# Reading a series of minibinder mutants against Pcc1

The target was the transcription factor Pcc1 from land plants, or possibly one domain of it.

Target sequence: MASTTPHDQPQWEFSCDMELDFGSEEHASIVYAALAVDKELQPDKVKRGMTVSDGKLSVHFEATEARFLRASFSAFVDVLTLATKTIEQFGQEMKL

Starting minibinder, 81 residues: QPVDIELRISAKSKEELLSLVEFALERLSEGLGELVFSEEEIKEAASSIRGKRTAKITMREAAKYYSKGELIKFLREIILQ

This is the structural model for those sequences.
Amino acid sequence: MASTTPHDQPQWEFSCDMELDFGSEEHASIVYAALAVDKELQPDKVKRGMTVSDGKLSVHFEATEARFLRASFSAFVDVLTLATKTIEQFGQEMKL
Amino acid sequence: QPVDIELRISAKSKEELLSLVEFALERLSEGLGELVFSEEEIKEAASSIRGKRTAKITMREAAKYYSKGELIKFLREIILQ
């Protein structure tokens, strides 16, 4: 008996869902825009999706191996860090 | 100025789950600063991980309670027992 089904899907057993509440649609949109410039280099190993609504950024990662999830998450945090520091600096200037 | 974060991680095994949670919290604390957890947040995280390969962790502004290291210690003990 042949067990060649069309194809078993990859085992996407590693995932991360994150919701960041910035309390500001403007801030959430700025962070989203900064993150959206990144391109997925290995779409058969890791996927990332994002949405923004109600001052919140929702992001979803899934990966076939932990190392790909770690790499994608780290890259996300690097950009997130830069974006949030920029917003903080801009907010200080607006307060006078 | 602080960002409230809800994090849900799933992994292939309990050991990999704990490792990923620790990794994620380390990365977030490096980028956003010290993460703090209320007792309620600790209880929710512990409940979510018990007997599962998924953890749900919420980080909010609250009066000082628990550090990232204390949360991971509690989760590790629950998974190993």
């Amino acid at each position: 008996m042949a067990s060649t089904t069309p194809h078993d899907q990859p085992q996407w057993e590693f995932s991360c869902d994150m919701e960041l509440d910035f309390g500001s649609e403007e801030h959430a949109s700025i962070v989203y825009a900064a993150l959206a410039v990144d391109k997925e280099l290995q779409p058969d190993k890791v996927k990332r999706g994002m949405t923004v609504s109600d001052g919140k950024l929702s992001v979803h990662f899934e990966a076939t191996e932990a190392r790909f999830l770690r790499a994608s998450f780290s890259a996300f945090v690097d950009v997130l860090t830069l974006a949030t520091k920029t917003i903080e600096q801009f907010g200080q200037e607006m307060k006078l | 100025q602080p960002v409230d974060i809800e994090l849900r991680i799933s992994a292939k095994s309990k050991e990999e789950l704990l490792s990923l949670v620790e990794f994620a919290l380390e990365r977030l604390s490096e980028g956003l600063g010290e993460l703090v957890f209320s007792e309620e947040e600790i209880k929710e995280a512990a409940s979510s991980i018990r007997g599962k390969r998924t953890a749900k962790i919420t980080m909010r502004e609250a009066a000082k309670y628990y550090s990232k290291g204390e949360l991971i210690k509690f989760l590790r003990e629950i998974i190993l027992q």

The site had two parts. The binder's first strand paired with a target strand through backbone hydrogen bonds to S15, D17, E19 and D21, while its side chains met target C16, M18 and L20. The binder's first helix lay across target F14, L69, R70, F73 and L80.

All structures and binding effects described here were computed, not measured. Each mutant was made from, and compared with, the best design so far, called the reference. Residues belong to the binder unless marked as the target's.

## D4→K, R8→T and S10→T

These strand residues made backbone hydrogen bonds to target D21, D17 and S15, respectively, and D4 sat close to the like charge of target D21. The prediction for the trio: probably a neutral change, so the reference stayed.

All three bonds survived, as backbone bonds often do when side chains change. The like-charge pairing at position 4 disappeared, with no net benefit in this combination.

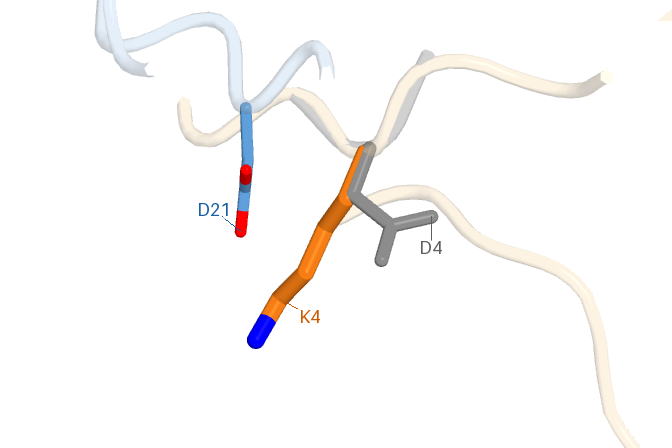
D4→K beside target D21, with the old side chain gray, the new one orange and target residues blue. Here and below, any dashes link polar atoms that lie close in one sampled model; the discussion ignores those that don't recur across predictions.

## L7→K

L7, in the middle of the strand, rested against target M18. The lysine mutant underperformed the reference by a wide predicted margin and was dropped.

It could not be placed reliably on the target. A likely reason was the cost of putting a charge where a hydrophobic side chain had met methionine.

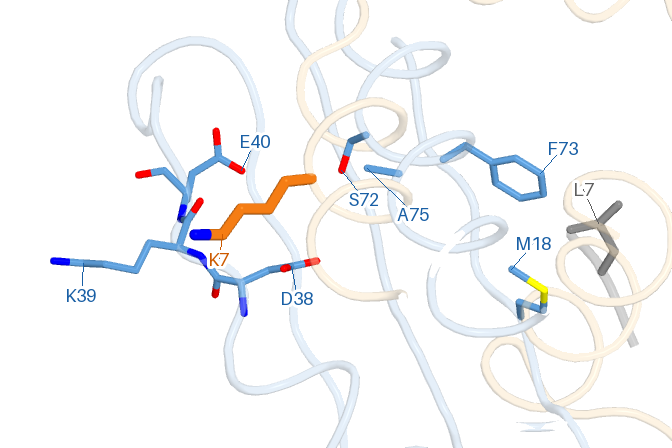
L7→K laid onto the earlier design's pose, with target M18, F73 and neighboring residues.

## D4→L, I9→S and E16→L

D4 paired with target D21, I9 touched target C16, and E16, in the first helix, touched target F14. One would expect this mutant to bind far more weakly than the reference, which was kept.

L4 now paired with target E19, suggesting a slipped strand. S9 only grazed target E13 and F14, while L16 kept target F14. V3 lost target F22 and L7 lost target M18, although R27 gained a hydrogen bond to target S74. Removing the hydrophobic I9 may have unseated the strand, but no mutation was tested alone.

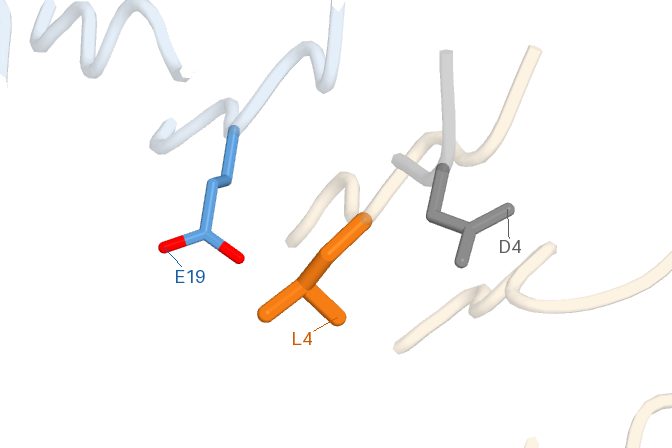
D4→L with target E19, the old binder laid onto the new pose.

## E61→R

E61 sat in a loop with no lasting target contact. In the prediction, the arginine mutant looked like an improvement, and it became the reference.

R61 made no consistent contact either, so contacts did not explain the gain. Reversing the charge may have eased longer-range repulsion from the acidic target strand.

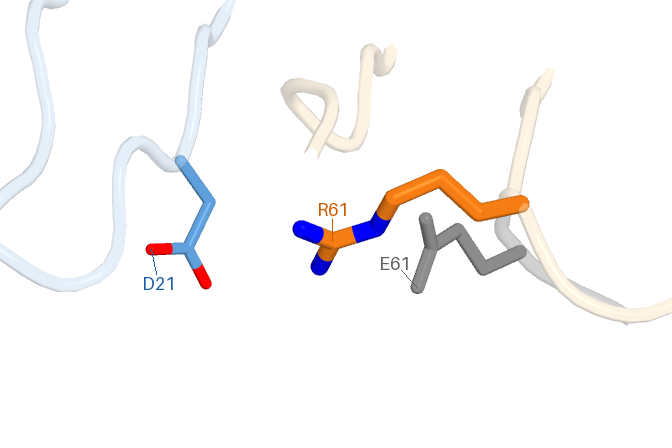
E61→R with target D21.

## L7→F

The leucine against target M18 was replaced by a larger, aromatic residue. With phenylalanine present, the binder's grip was predicted to hold about steady, and the reference kept L7.

F7 still touched target M18. Taken with the lysine mutant, this suggested that hydrophobic character mattered more here than exact shape.

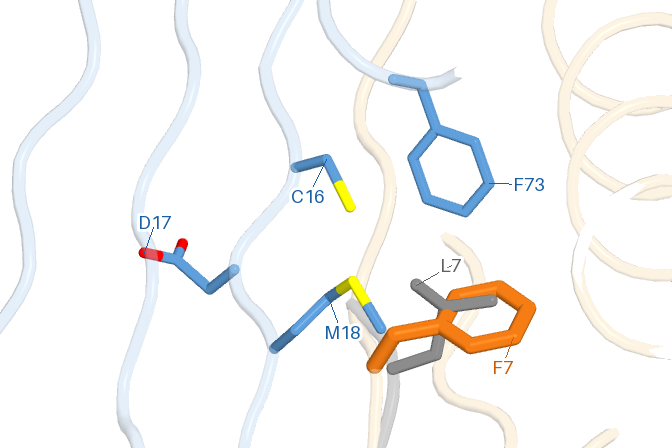
L7→F with target C16, D17, M18 and F73.

## R61→G

Loop residue R61 had no regular partner on the target. Carrying glycine instead, the modelled complex appeared about as stable as the reference, so R61 stayed.

G61 also lacked a steady contact. Because glycine did as well as arginine, the earlier gain probably came from removing glutamate more than from adding a positive charge.

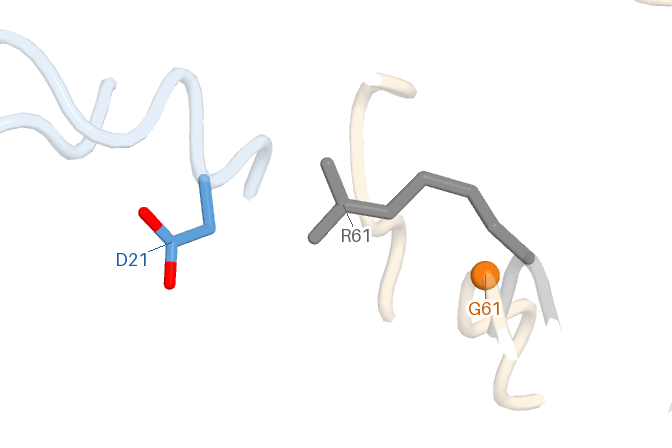
R61→G with target D21.

## D4→N, R8→K and A11→I

D4 and R8 paired with target D21 and D17, and A11, in the loop after the strand, touched target F14. The computed verdict: probably a much worse binder, and the reference stood.

All three positions kept those contacts, but K12 lost target F14 and L28 gained target M18. The branched isoleucine may have crowded the loop, although its effect could not be separated from those of the other two mutations.

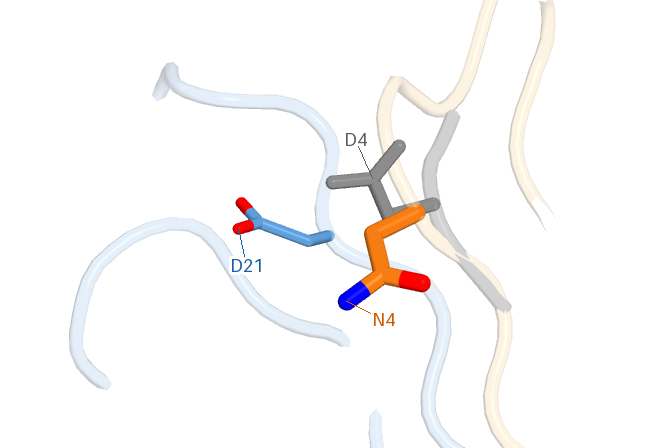
D4→N with target D21.

## V3→W

V3, just before the strand, touched target L20, D21 and F22. Set against the reference, the tryptophan mutant fell short in predicted binding and was not kept.

W3 retained target L20 and F22, lost target D21 and reached target T84. The bulky ring may have fitted this edge of the site poorly, though the contacts alone did not settle the matter.

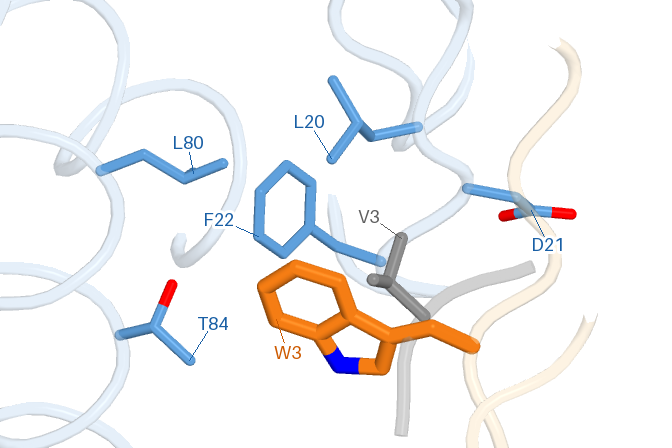
V3→W with target L20, D21, F22, L80 and T84.

## V3→P, Y65→G and K68→S

V3 lay against target L20, D21 and F22, whereas Y65, in a loop, and K68, in the third helix, had no stable target contact. This mutant was expected to bind more tightly, and it became the reference, with R61 carried along.

P3 touched target L20 and F22, while G65 and S68 remained unengaged, so no new contact explained the gain. Proline may have stiffened the approach to the strand, or the other mutations may have helped the fold; none could be credited alone.

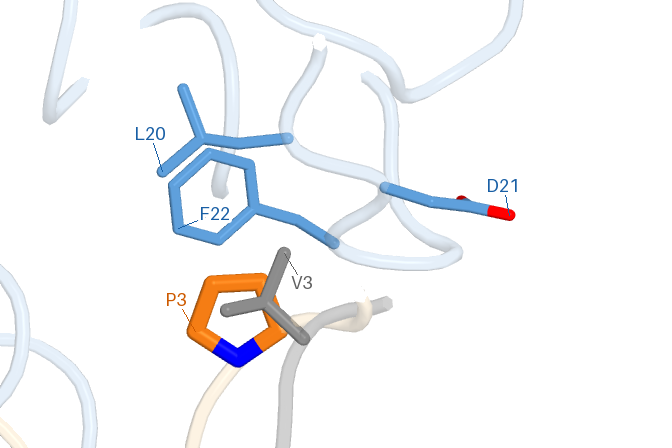
V3→P with target L20, D21 and F22.

## L20→W

The binder's L20, in the first helix, nestled among target F14, L69 and R70. Frankly, the modelled mutant looked like a large step backward, and leucine stayed.

W20 kept target L69 and R70 but traded target F14 for C16 and F73, while the binder's F23 lost target F73. Tryptophan was probably too large for this spot and disturbed its neighbor's packing.

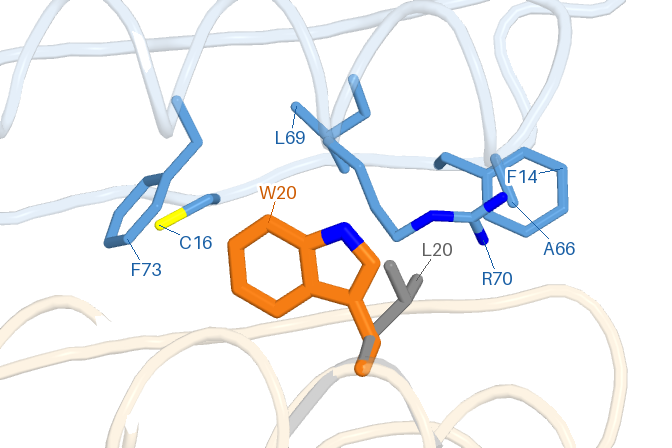
L20→W with target F14, C16, A66, L69, R70 and F73.

## R8→H

R8 paired through its backbone with target D17. With histidine there, the binder's hold was predicted to loosen, so the reference kept arginine.

The backbone bond persisted, and Q1 gained a backbone hydrogen bond to target E88, leaving the loss unexplained by contacts. Lost positive charge was at best a partial explanation, since uncharged threonine had been tolerated here alongside two other mutations.

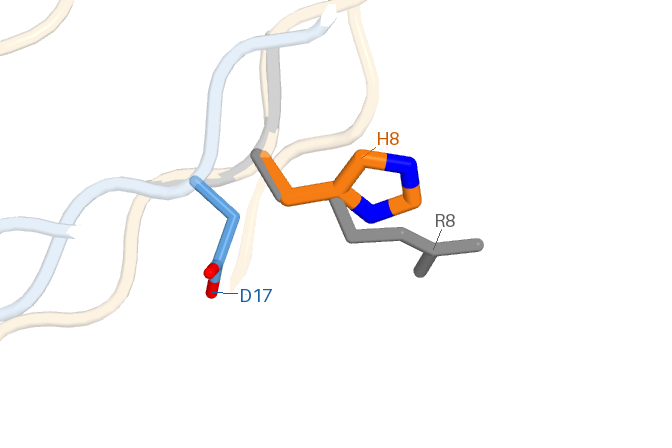
R8→H with target D17.

## A24→M

A24, in the first helix, touched target F73. With methionine in its place, the computed complex seemed about as stable as the reference, which was retained.

M24 reached target C16 and L69 as well as F73. However, I9 lost target C16, F23 lost target F73, and S19 lost its hydrogen bond to target R70. The longer side chain apparently gained contacts at its neighbors' expense.

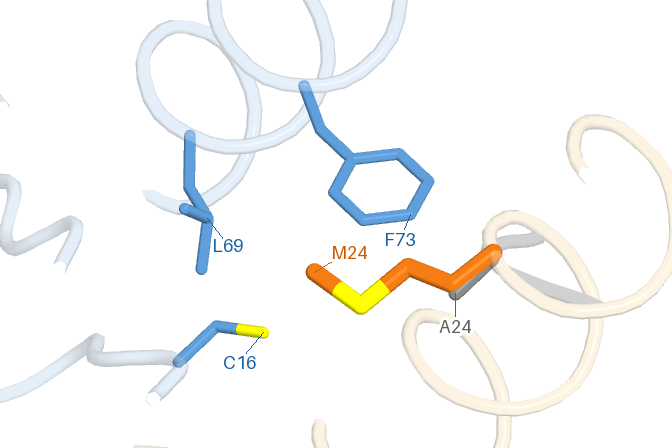
A24→M with target C16, L69 and F73.

## E16→Y

E16 leaned on target F14 from early in the first helix. The predicted effect of tyrosine: probably neutral, and it was not carried forward.

Y16 kept target F14 and added target A66, and K12 gained a backbone hydrogen bond with target E13. These additions may have been too peripheral to matter.

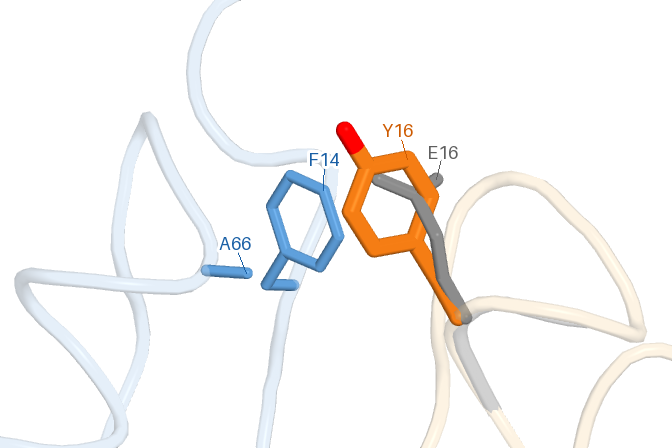
E16→Y with target F14 and A66.

## G31→H

G31, late in the first helix, only brushed target T81. The histidine mutant outperformed the reference in predicted binding and replaced it.

H31 lay against target L80, T81, T84 and L96, and hydrogen-bonded to target T81 and the backbone of target L96. D4 gained a salt bridge with target K95, and I5 and L32 met target L96. In exchange, P3 lost target L20 and F22, and I5 lost target M18. Histidine probably filled space that glycine had left empty, its polar ring suiting a mixed patch of leucines and threonines and helping to secure the target's tail.

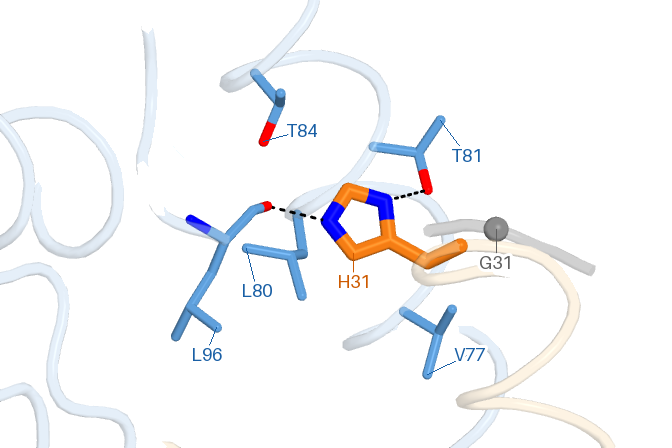
G31→H with target V77, L80, T81, T84 and L96.

## D4→W, R27→S and R61→Y

In this reference, D4 paired with target D21 and formed the salt bridge with target K95. R27 rested on target F73, and R61 now hydrogen-bonded to the backbone of target K95. One would expect weaker binding from the triple mutant, and it was set aside.

W4 kept the backbone pairing and S27 still touched target F73, but both links to target K95 vanished. I5 lost target L96, H31 traded target L80 and T84 for V77, and P3 regained target F22. A looser hold on the target's tail was a plausible cause, though no single mutation could be blamed.

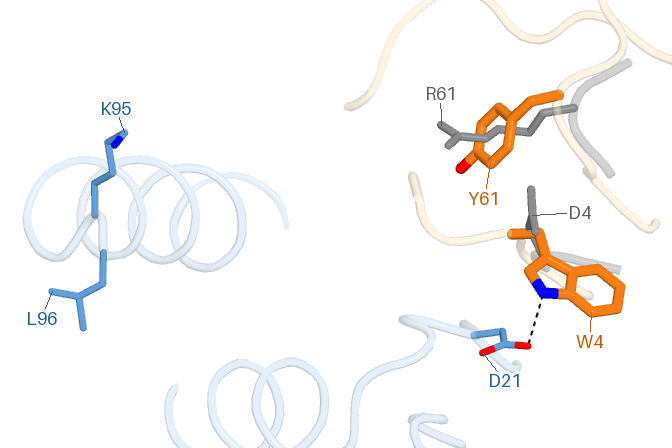
D4→W and R61→Y with target D21, K95 and L96.

## I5→S

I5, on the strand, touched target L96. Honestly, the serine mutant looked like a major setback in the prediction, and isoleucine stayed.

S5 made only glancing contact with target E19 and L20. Although P3 gained target D21, D4 lost its salt bridge, and H31 lost target T84 and its hydrogen bond to target L96. The hydrophobic isoleucine had probably supported this whole cluster.

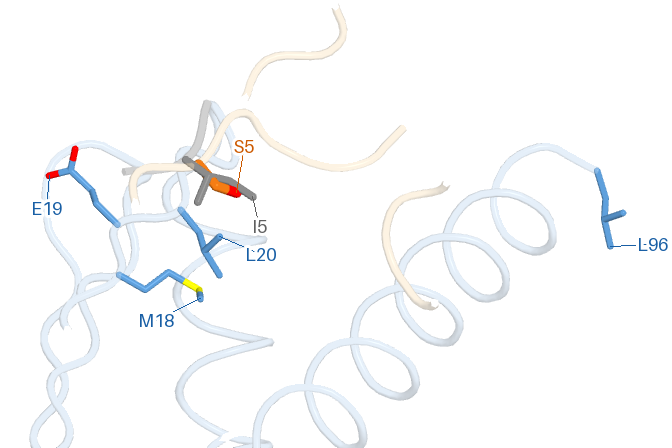
I5→S with target M18, E19, L20 and L96.

## The final design and what the target favored

The best design was the G31→H mutant, which also carried V3→P, E61→R, Y65→G and K68→S. It was predicted to bind far better than the start, with a confidently modelled interface.

Final sequence: QPPDIELRISAKSKEELLSLVEFALERLSEHLGELVFSEEEIKEAASSIRGKRTAKITMRRAAKGYSSGELIKFLREIILQ

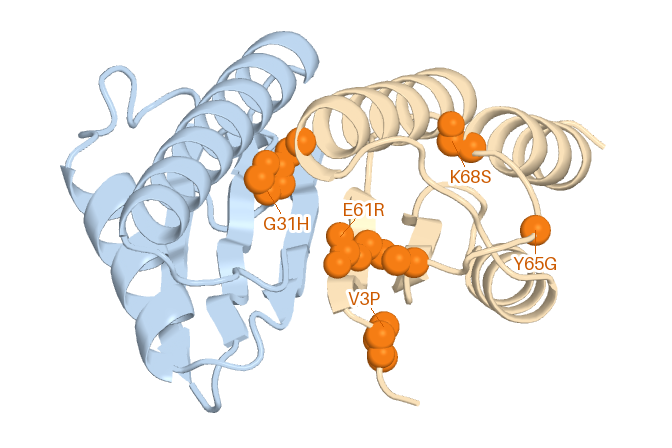
The whole final complex, with the target pale blue, the binder pale orange and side chains that differ from the start as orange spheres.

The predictions favored a strand paired with target S15 through D21, with hydrophobic side chains at binder positions 5, 7 and, less certainly, 9. On the helix, they favored leucine over tryptophan at 20, and histidine at 31 to meet target T81 and L96. F23, A24, R27 and L28 covered target F73 in the best design, while D4 and R61 held target K95.

They argued against lysine at 7, serine at 5, histidine at 8, glutamate at 61 and tryptophan at 3. Larger side chains at 7, 16 and 24 were tolerated but brought no predicted gain, even when they touched more of the target.